Our target is a DUF2188 domain-containing protein from Streptosporangiales, and the sequence used may represent just one domain of it. The site of interest runs across its β-strands and onto the loops and helices beside them. The binder is an antibody Fv.

Here is the target: MGDFDTLKAAIEEEFPGWKVWRSDAGRWYATRSGDLTDAQLQAGCATTVAADDSAGLRALLAEQTRQGREEG

And here is the starting design: VH: EVQLVQSGAEVKKPGASVKVSCKASGYTFSDGQIHWVRQAPGQGLEWIGGILLQIDITKYRRKFQGRVTMTADTSTSTVYMELSSLRSEDTAVYYCTRLPFDYDGNAFDYWGQGTLVTVSS VL: DVQVTQSPSSLSASVGDRVTITCRSSQSLVVKYLPNALSWYLHKPGKAPQLLIYGISNRASGVPDRFSGSGSGTDFTLTISSLQPEDFATYYCLQTLQQPFTFGQGTKVEIK

This is the structural model for those sequences.
Amino acid sequence: MGDFDTLKAAIEEEFPGWKVWRSDAGRWYATRSGDLTDAQLQAGCATTVAADDSAGLRALLAEQTRQGREEG
Amino acid sequence: EVQLVQSGAEVKKPGASVKVSCKASGYTFSDGQIHWVRQAPGQGLEWIGGILLQIDITKYRRKFQGRVTMTADTSTSTVYMELSSLRSEDTAVYYCTRLPFDYDGNAFDYWGQGTLVTVSS
Amino acid sequence: DVQVTQSPSSLSASVGDRVTITCRSSQSLVVKYLPNALSWYLHKPGKAPQLLIYGISNRASGVPDRFSGSGSGTDFTLTISSLQPEDFATYYCLQTLQQPFTFGQGTKVEIK
Repeated sequence: MGDFDTLKAAIEEEFPGWKVWRSDAGRWYATRSGDLTDAQLQAGCATTVAADDSAGLRALLAEQTRQGREEG
Repeated sequence: EVQLVQSGAEVKKPGASVKVSCKASGYTFSDGQIHWVRQAPGQGLEWIGGILLQIDITKYRRKFQGRVTMTADTSTSTVYMELSSLRSEDTAVYYCTRLPFDYDGNAFDYWGQGTLVTVSS
Repeated sequence: DVQVTQSPSSLSASVGDRVTITCRSSQSLVVKYLPNALSWYLHKPGKAPQLLIYGISNRASGVPDRFSGSGSGTDFTLTISSLQPEDFATYYCLQTLQQPFTFGQGTKVEIK
């Protein structure tokens, strides 16, 4: 995918506090720079999420943002 | 085969620093995290921190924040852990270990042989 | 922080015995949409720790099938169905759901 860096930059701009990366197997990951509280963890907020493609990753990050806002 | 080979034993005075190396082979170096775990005499295993090599993120247990630095040299596939302001309670065997990018398992699958660091007056 | 507590701290058993070690976490390690981040290690003096079980119940490569893991929520168990002489070691559970990663205090298994 010649556009990984472009997609990474776009996702990181849309979801501040996440760093996007890929494994050699081609899976997409995003990792939070900060720590979760115990309450956030139990609400289903994650430190790292994984998806098969960038669109799936973006969908998971949107859900993470929504869950975090509902909690606080 | 995956191997993690650590630098040799160290003897230090209180207040000094130690830098332990961990050379990885048998896998793509950037595809994992390297973590450090220690065992003081008569104690259990204690996680110190880790480095996620793909994105150069380090995370440390709070008690070590400000005293520990983890770095990597990709040209030699080597991770370093430096611990400063050493105290006698820092005497321990220090292990590097790998956390793979296996989505189904957050576990330490391969371990270095350990490095004894002795801090004595 | 998530704490994990093992029991017993030590035990003595004979070759062939069934051995059970428990690990209890201060918070659930079974969280929707996250991996089951509870693992078990074997540690012998002078050697590096060895992964036995990951994801609560999955044996690591090369680990004999006498080792099994089970549990859910906050309560987890490592079982050795028929203890062998080489199983003399200290065993640790580890939670890797949330940093700081935390080990149980260890269970020393002595073989008579």

All the structures and effects you will meet come from a prediction model rather than from measurement, so real binding may differ. Binder residues are marked VH or VL, and numbering runs sequentially along each chain, with no antibody scheme. Each step made one replacement in the parent sequence, meaning the best design so far. At first that was the starting design, which the model could not place on the target with confidence.

We begin in CDR-H2. Carrying VH L52→N, the binder was predicted to bind like the parent sequence. The asparagine just grazed target W21, and exchanging a hydrophobic side chain for a polar one of similar size brought no evident advantage. The leucine stayed.

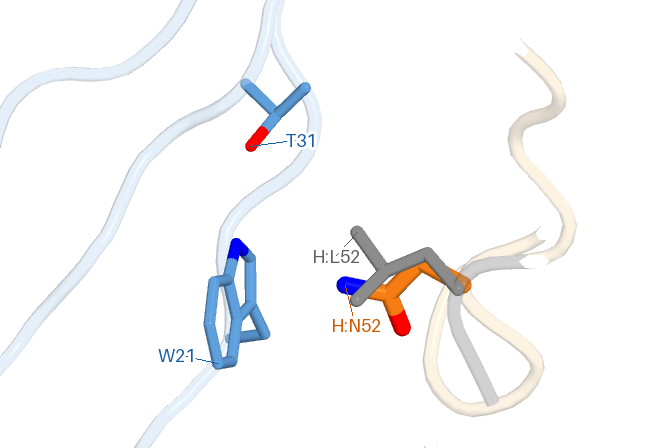
VH L52→N near target W21 and T31, with the old side chain in gray, the new one in orange and the target's residues in blue. In every panel, a dashed line is a polar contact in that particular model; the discussion ignores those that don't recur across predictions.

With VH K59→E, in the same CDR, the binder formed a modelled interaction weaker than that of the parent sequence. Neither version had a reliable pose, so no particular contact can be blamed. The replacement reversed a charge, which may mean that an acid was unwelcome here.

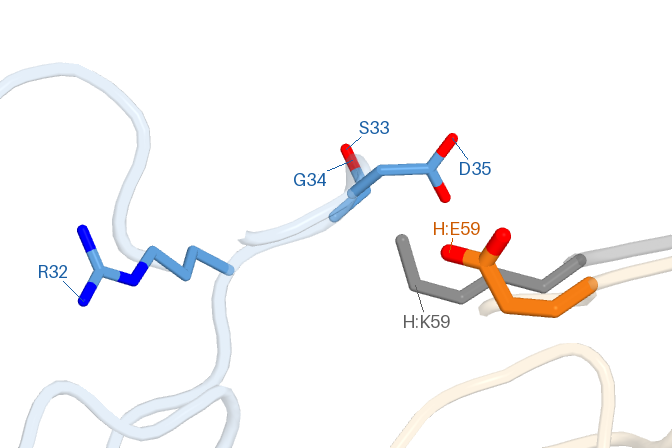
VH K59→E beside target R32, S33, G34 and D35.

Following VH F101→V, in CDR-H3, the target was expected to be bound about as well as before. The valine rested against target W21, S23 and Y29, a largely aromatic patch on the strands. That is reasonable company for a hydrophobic side chain, but it gave no edge over phenylalanine, which remained.

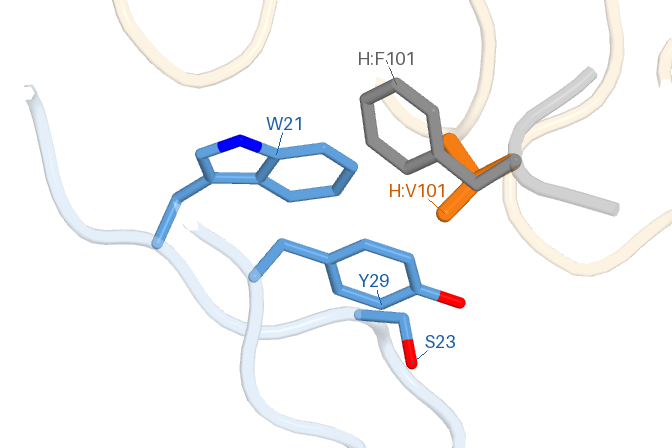
VH F101→V with target W21, S23 and Y29.

Back in CDR-H2, the binding prediction for VH I55→K was a loss. The binder's placement was uncertain both before and after. On chemistry alone, we might infer that a long, charged side chain was a poor substitute for a compact hydrophobic one.

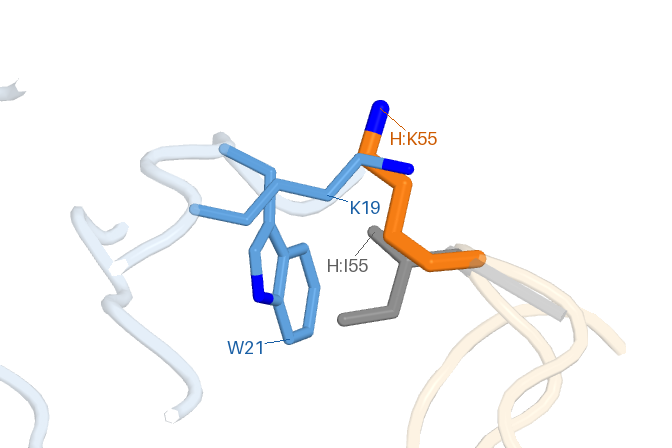
VH I55→K near target K19 and W21, with the old binder laid onto the new pose.

With VH I55→M introduced instead, the computed affinity fell, again without a trustworthy pose. Methionine is hydrophobic too, but unbranched and more flexible, so the shape of isoleucine may have mattered as well as its greasiness.

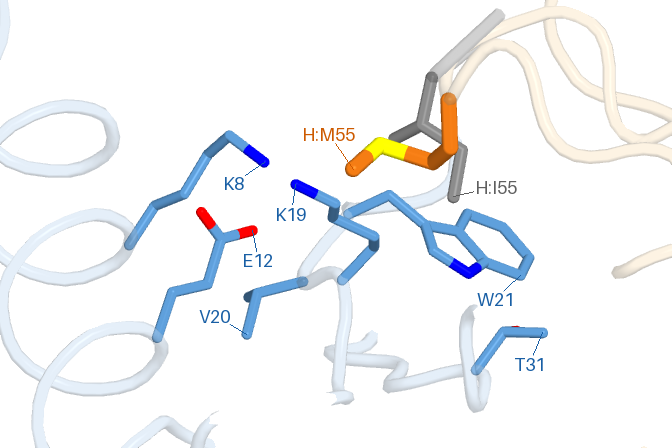
VH I55→M among target residues including K19, V20, W21 and T31.

Two positions along, the model suggested that VH I57→W left affinity lower than before. The large indole ring may have been hard to accommodate, although neither complex was defined well enough to show this.

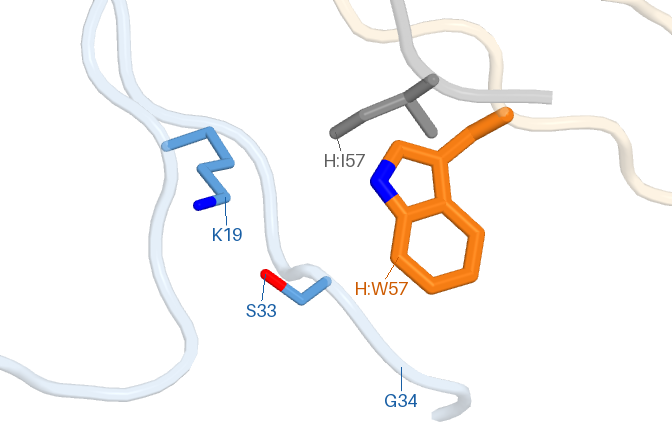
VH I57→W with target K19, S33 and G34.

The next step took us to CDR-L1. Carrying VL V31→I, the binder was predicted to bind much as the parent sequence did. This conservative replacement added a single carbon to a branched side chain and left the binding mode unresolved. It was not kept.

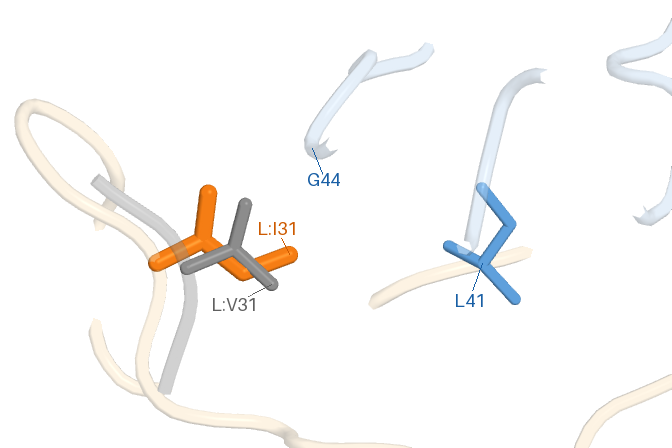
VL V31→I near target L41 and G44, with the old binder superimposed on the new pose.

With VH Q54→Y, in CDR-H2, the modelled interaction roughly matched that of the parent sequence. Tyrosine offered an aromatic ring while still being able to hydrogen-bond, yet the binder found no settled position, and glutamine was retained.

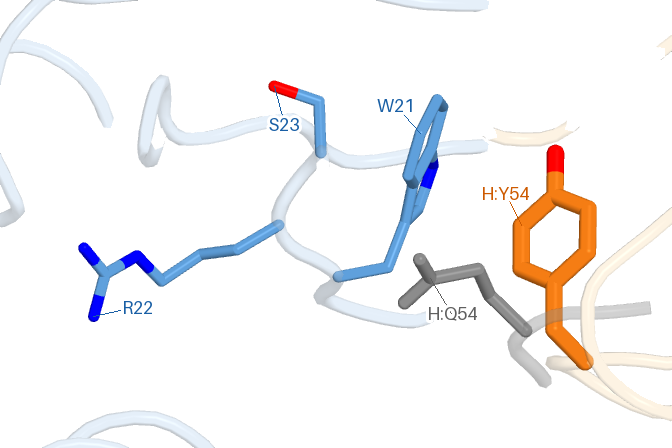
VH Q54→Y alongside target W21, R22 and S23.

Following VH Y103→N, in CDR-H3, the target was expected to be bound about as well as by the parent sequence. The asparagine made only glancing contact with target R27. The tyrosine stayed, though its ring apparently contributed little at this stage.

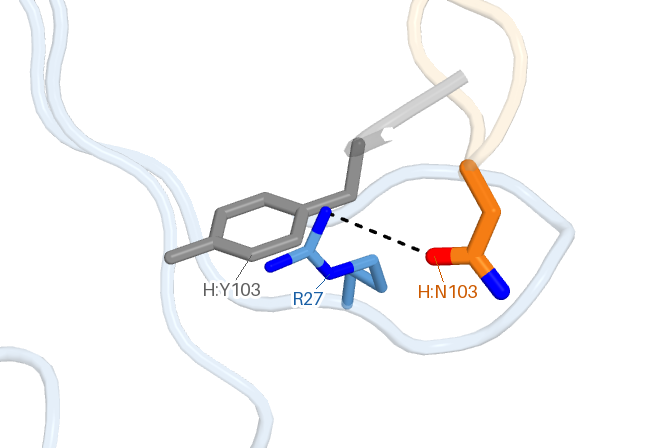
VH Y103→N and target R27, with the old binder overlaid on the new pose.

The binding prediction for VH K59→Y was essentially no change, and the pose remained in doubt. Compare this with the glutamate we saw earlier. Losing the positive charge was tolerated here, which suggests that the earlier penalty came from bringing in the acid. The parent sequence was still the starting design.

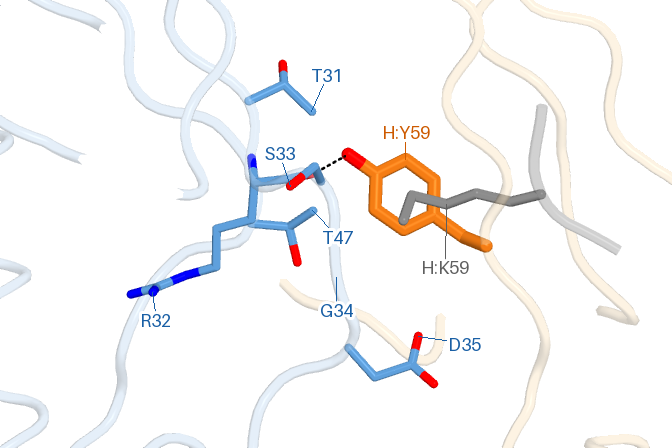
VH K59→Y with the target stretch from T31 to D35, and target T47.

With VH P100→Y introduced in CDR-H3, the computed affinity rose. The tyrosine made no consistent contact with the target, so direct contacts did not explain the gain. Proline restricts the backbone and lacks an amide hydrogen, and one possibility is that removing it let the loop adopt a more suitable shape. This variant became the parent sequence.

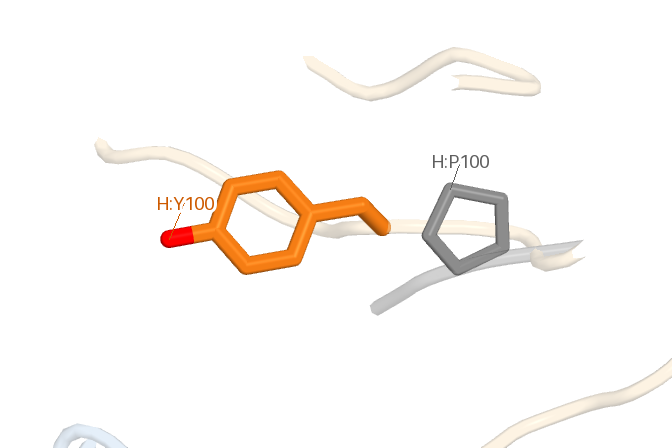
VH P100→Y, with no target residue close enough to be drawn.

Turning to CDR-L3, the model suggested that VL Q99→E left affinity far higher than before. The glutamine had lain against target T47 and hydrogen-bonded to it through its own backbone, and the glutamate did exactly the same. The contacts therefore left this large gain unexplained. Since the two side chains are nearly identical in shape, an electrostatic effect is a plausible inference. The replacement was carried forward with VH Y100.

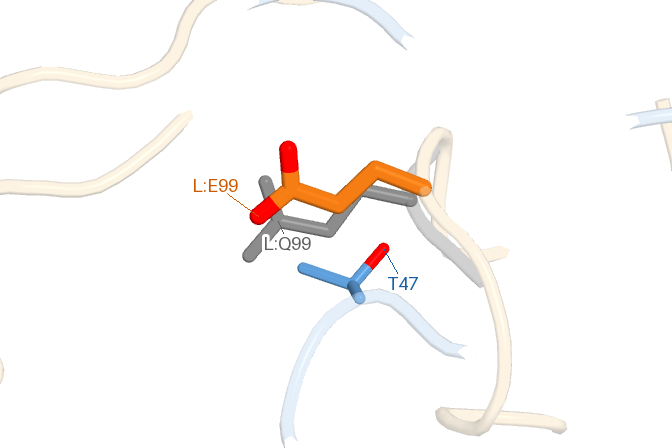
VL Q99→E next to target T47.

Carrying VH Y103→W, the binder was predicted to bind worse than this new parent sequence. The tyrosine had leaned on target R27 and also made a hydrogen bond to it from its backbone. Tryptophan preserved the packing but lost the bond. As the smaller asparagine had been tolerated in an earlier background, the extra bulk may have been the problem, perhaps by displacing the loop.

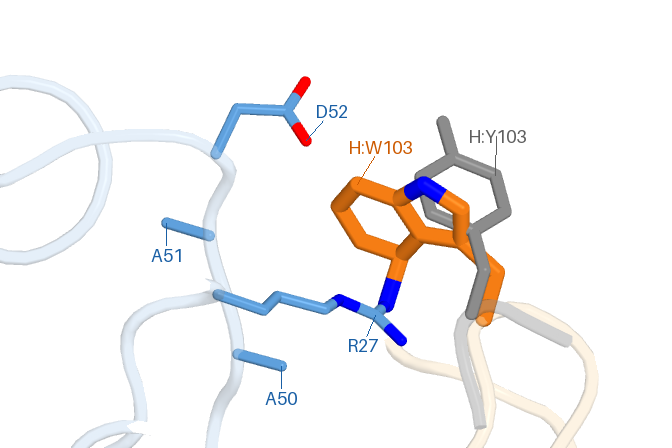
VH Y103→W with target R27, A50, A51 and D52.

With VL K32→Y, in CDR-L1, the binder formed a modelled interaction stronger than that of the parent sequence. The lysine had had no lasting partner, whereas the tyrosine settled against L60 on a target helix. Its neighbour VL Y33 also gained a hydrogen bond to the backbone of target G44, packing against target A46, and a backbone-to-backbone hydrogen bond with target A50. Meanwhile, VL L97 lost its contact with target A46.

An aromatic ring suits a leucine surface better than a charged amine does, and it may have steadied the loop so that the neighbouring residue could engage. VL Y32 joined the parent sequence.

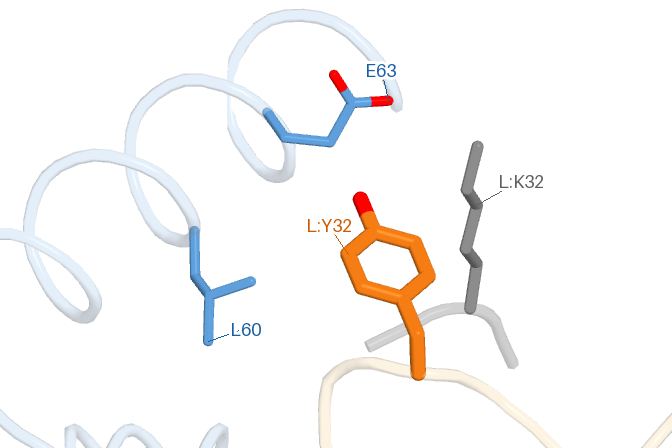
VL K32→Y beside target L60 and E63.

Following VH Y103→Q, the target was expected to be bound about as well as before, and the replacement was not kept. Glutamine only brushed target R27, giving up the tyrosine's packing and backbone hydrogen bond. Also lost were hydrogen bonds that the parent sequence by now made from VH Y100 to target D24 and from VL Q27 to the backbone of target L41. Notice that glutamine and tryptophan both lost the bond to target R27, but only tryptophan was penalized. Size thus seems the better explanation for that earlier result.

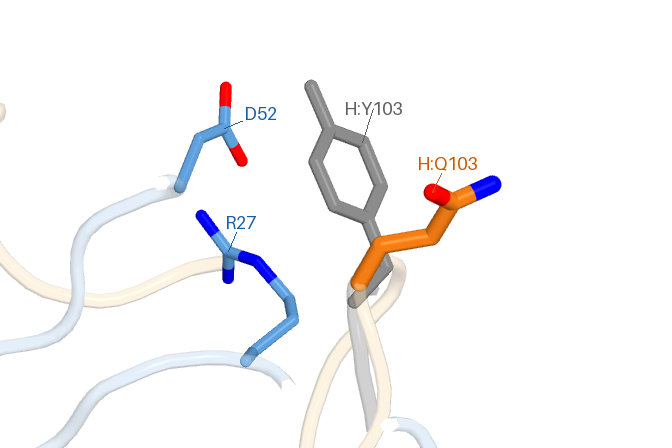
VH Y103→Q near target R27 and D52.

For VH F101→S, the binding prediction was no appreciable change. Phenylalanine had touched target W21, Y29 and T48, and of these serine reached only Y29. Hydrogen bonds disappeared between VH K59 and the backbone of target G34, between VH Y100 and target D24, and between the VH Y103 backbone and target R27. In exchange, VH Y103 met target A25, VL L34 met target Y29, and VL E99 gained a hydrogen bond to target T47. The interface seemed to compensate by rearranging, and the parent sequence stood.

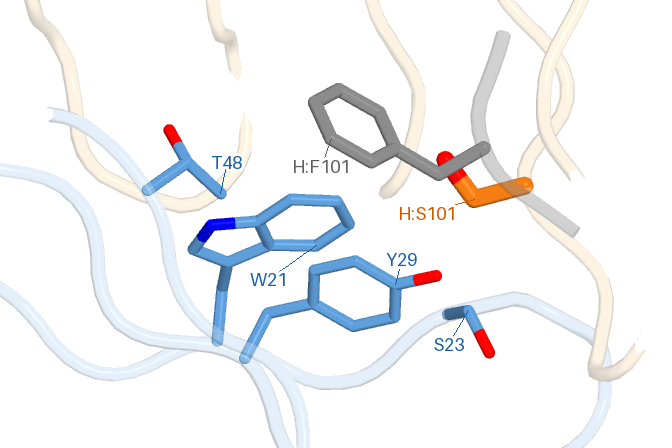
VH F101→S with target W21, S23, Y29 and T48.

With VH I55→F introduced, the computed affinity fell. Like isoleucine, phenylalanine sat against target K19 and W21, but its neighbours were affected. Although VH I57 picked up contact with target K19, VH Q54 lost both its packing against target W21 and its hydrogen bond to the backbone of target R22. VH K59 lost its bond to the backbone of target G34 as well. The larger ring probably nudged CDR-H2 out of place. Taken with lysine and methionine, this pointed to a preference for a compact, branched side chain.

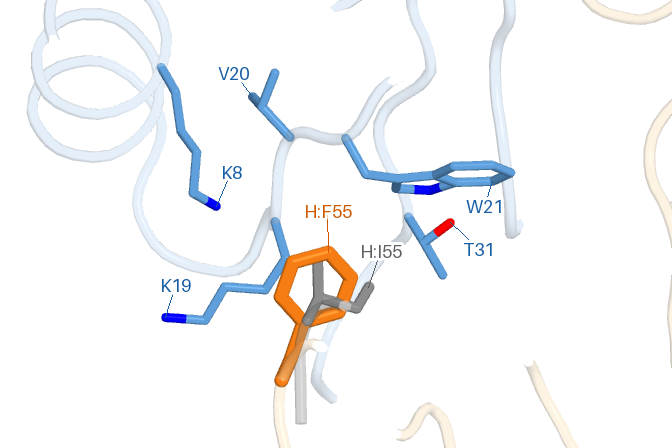
VH I55→F amid target K8, K19, V20, W21 and T31.

So the best design combined VH P100→Y, VL Q99→E and VL K32→Y. It was predicted to bind far better than the starting design, with moderate confidence in the modelled interface.

Here is its sequence: VH: EVQLVQSGAEVKKPGASVKVSCKASGYTFSDGQIHWVRQAPGQGLEWIGGILLQIDITKYRRKFQGRVTMTADTSTSTVYMELSSLRSEDTAVYYCTRLYFDYDGNAFDYWGQGTLVTVSS VL: DVQVTQSPSSLSASVGDRVTITCRSSQSLVVYYLPNALSWYLHKPGKAPQLLIYGISNRASGVPDRFSGSGSGTDFTLTISSLQPEDFATYYCLQTLQEPFTFGQGTKVEIK

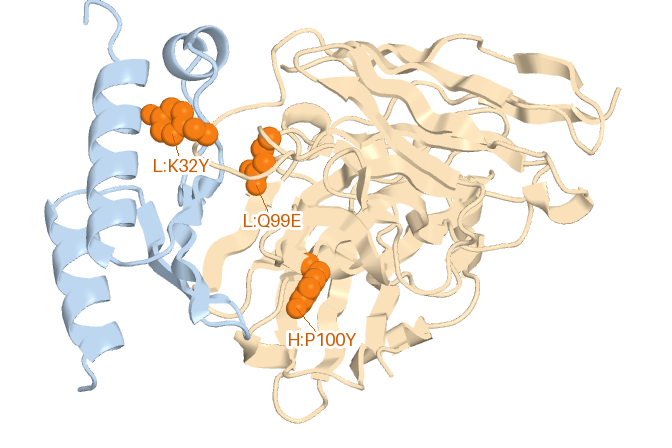
The whole final complex, with the target in pale blue, the binder in pale orange and the side chains that differ from the start as orange spheres.

What, then, did this target want from a binder? On VL, the predictions favored glutamate over glutamine at position 99, against target T47, and tyrosine over lysine at position 32, against target L60. Around them, VL Y33 and L34 covered much of the target stretch from A46 to A50, while VL Y33, L97 and Q98 hydrogen-bonded to the target's backbone. Those surrounding residues were never varied, so their roles rest on the modelled structure alone.

On VH, the predictions favored tyrosine over proline at position 100, possibly for loop shape, since its hydrogen bond to target D24 appeared dispensable. They also favored a compact, branched isoleucine at VH position 55, against target K19 and W21. VH F101 and Y103 both touched the target, yet accepted smaller side chains at little predicted cost. The choices to avoid, as far as the model could tell, were lysine, methionine or phenylalanine at VH 55, a bulky tryptophan at VH 57 or VH 103, and a negative charge at VH 59, where lysine donated hydrogen bonds to the backbone of target R32 and G34.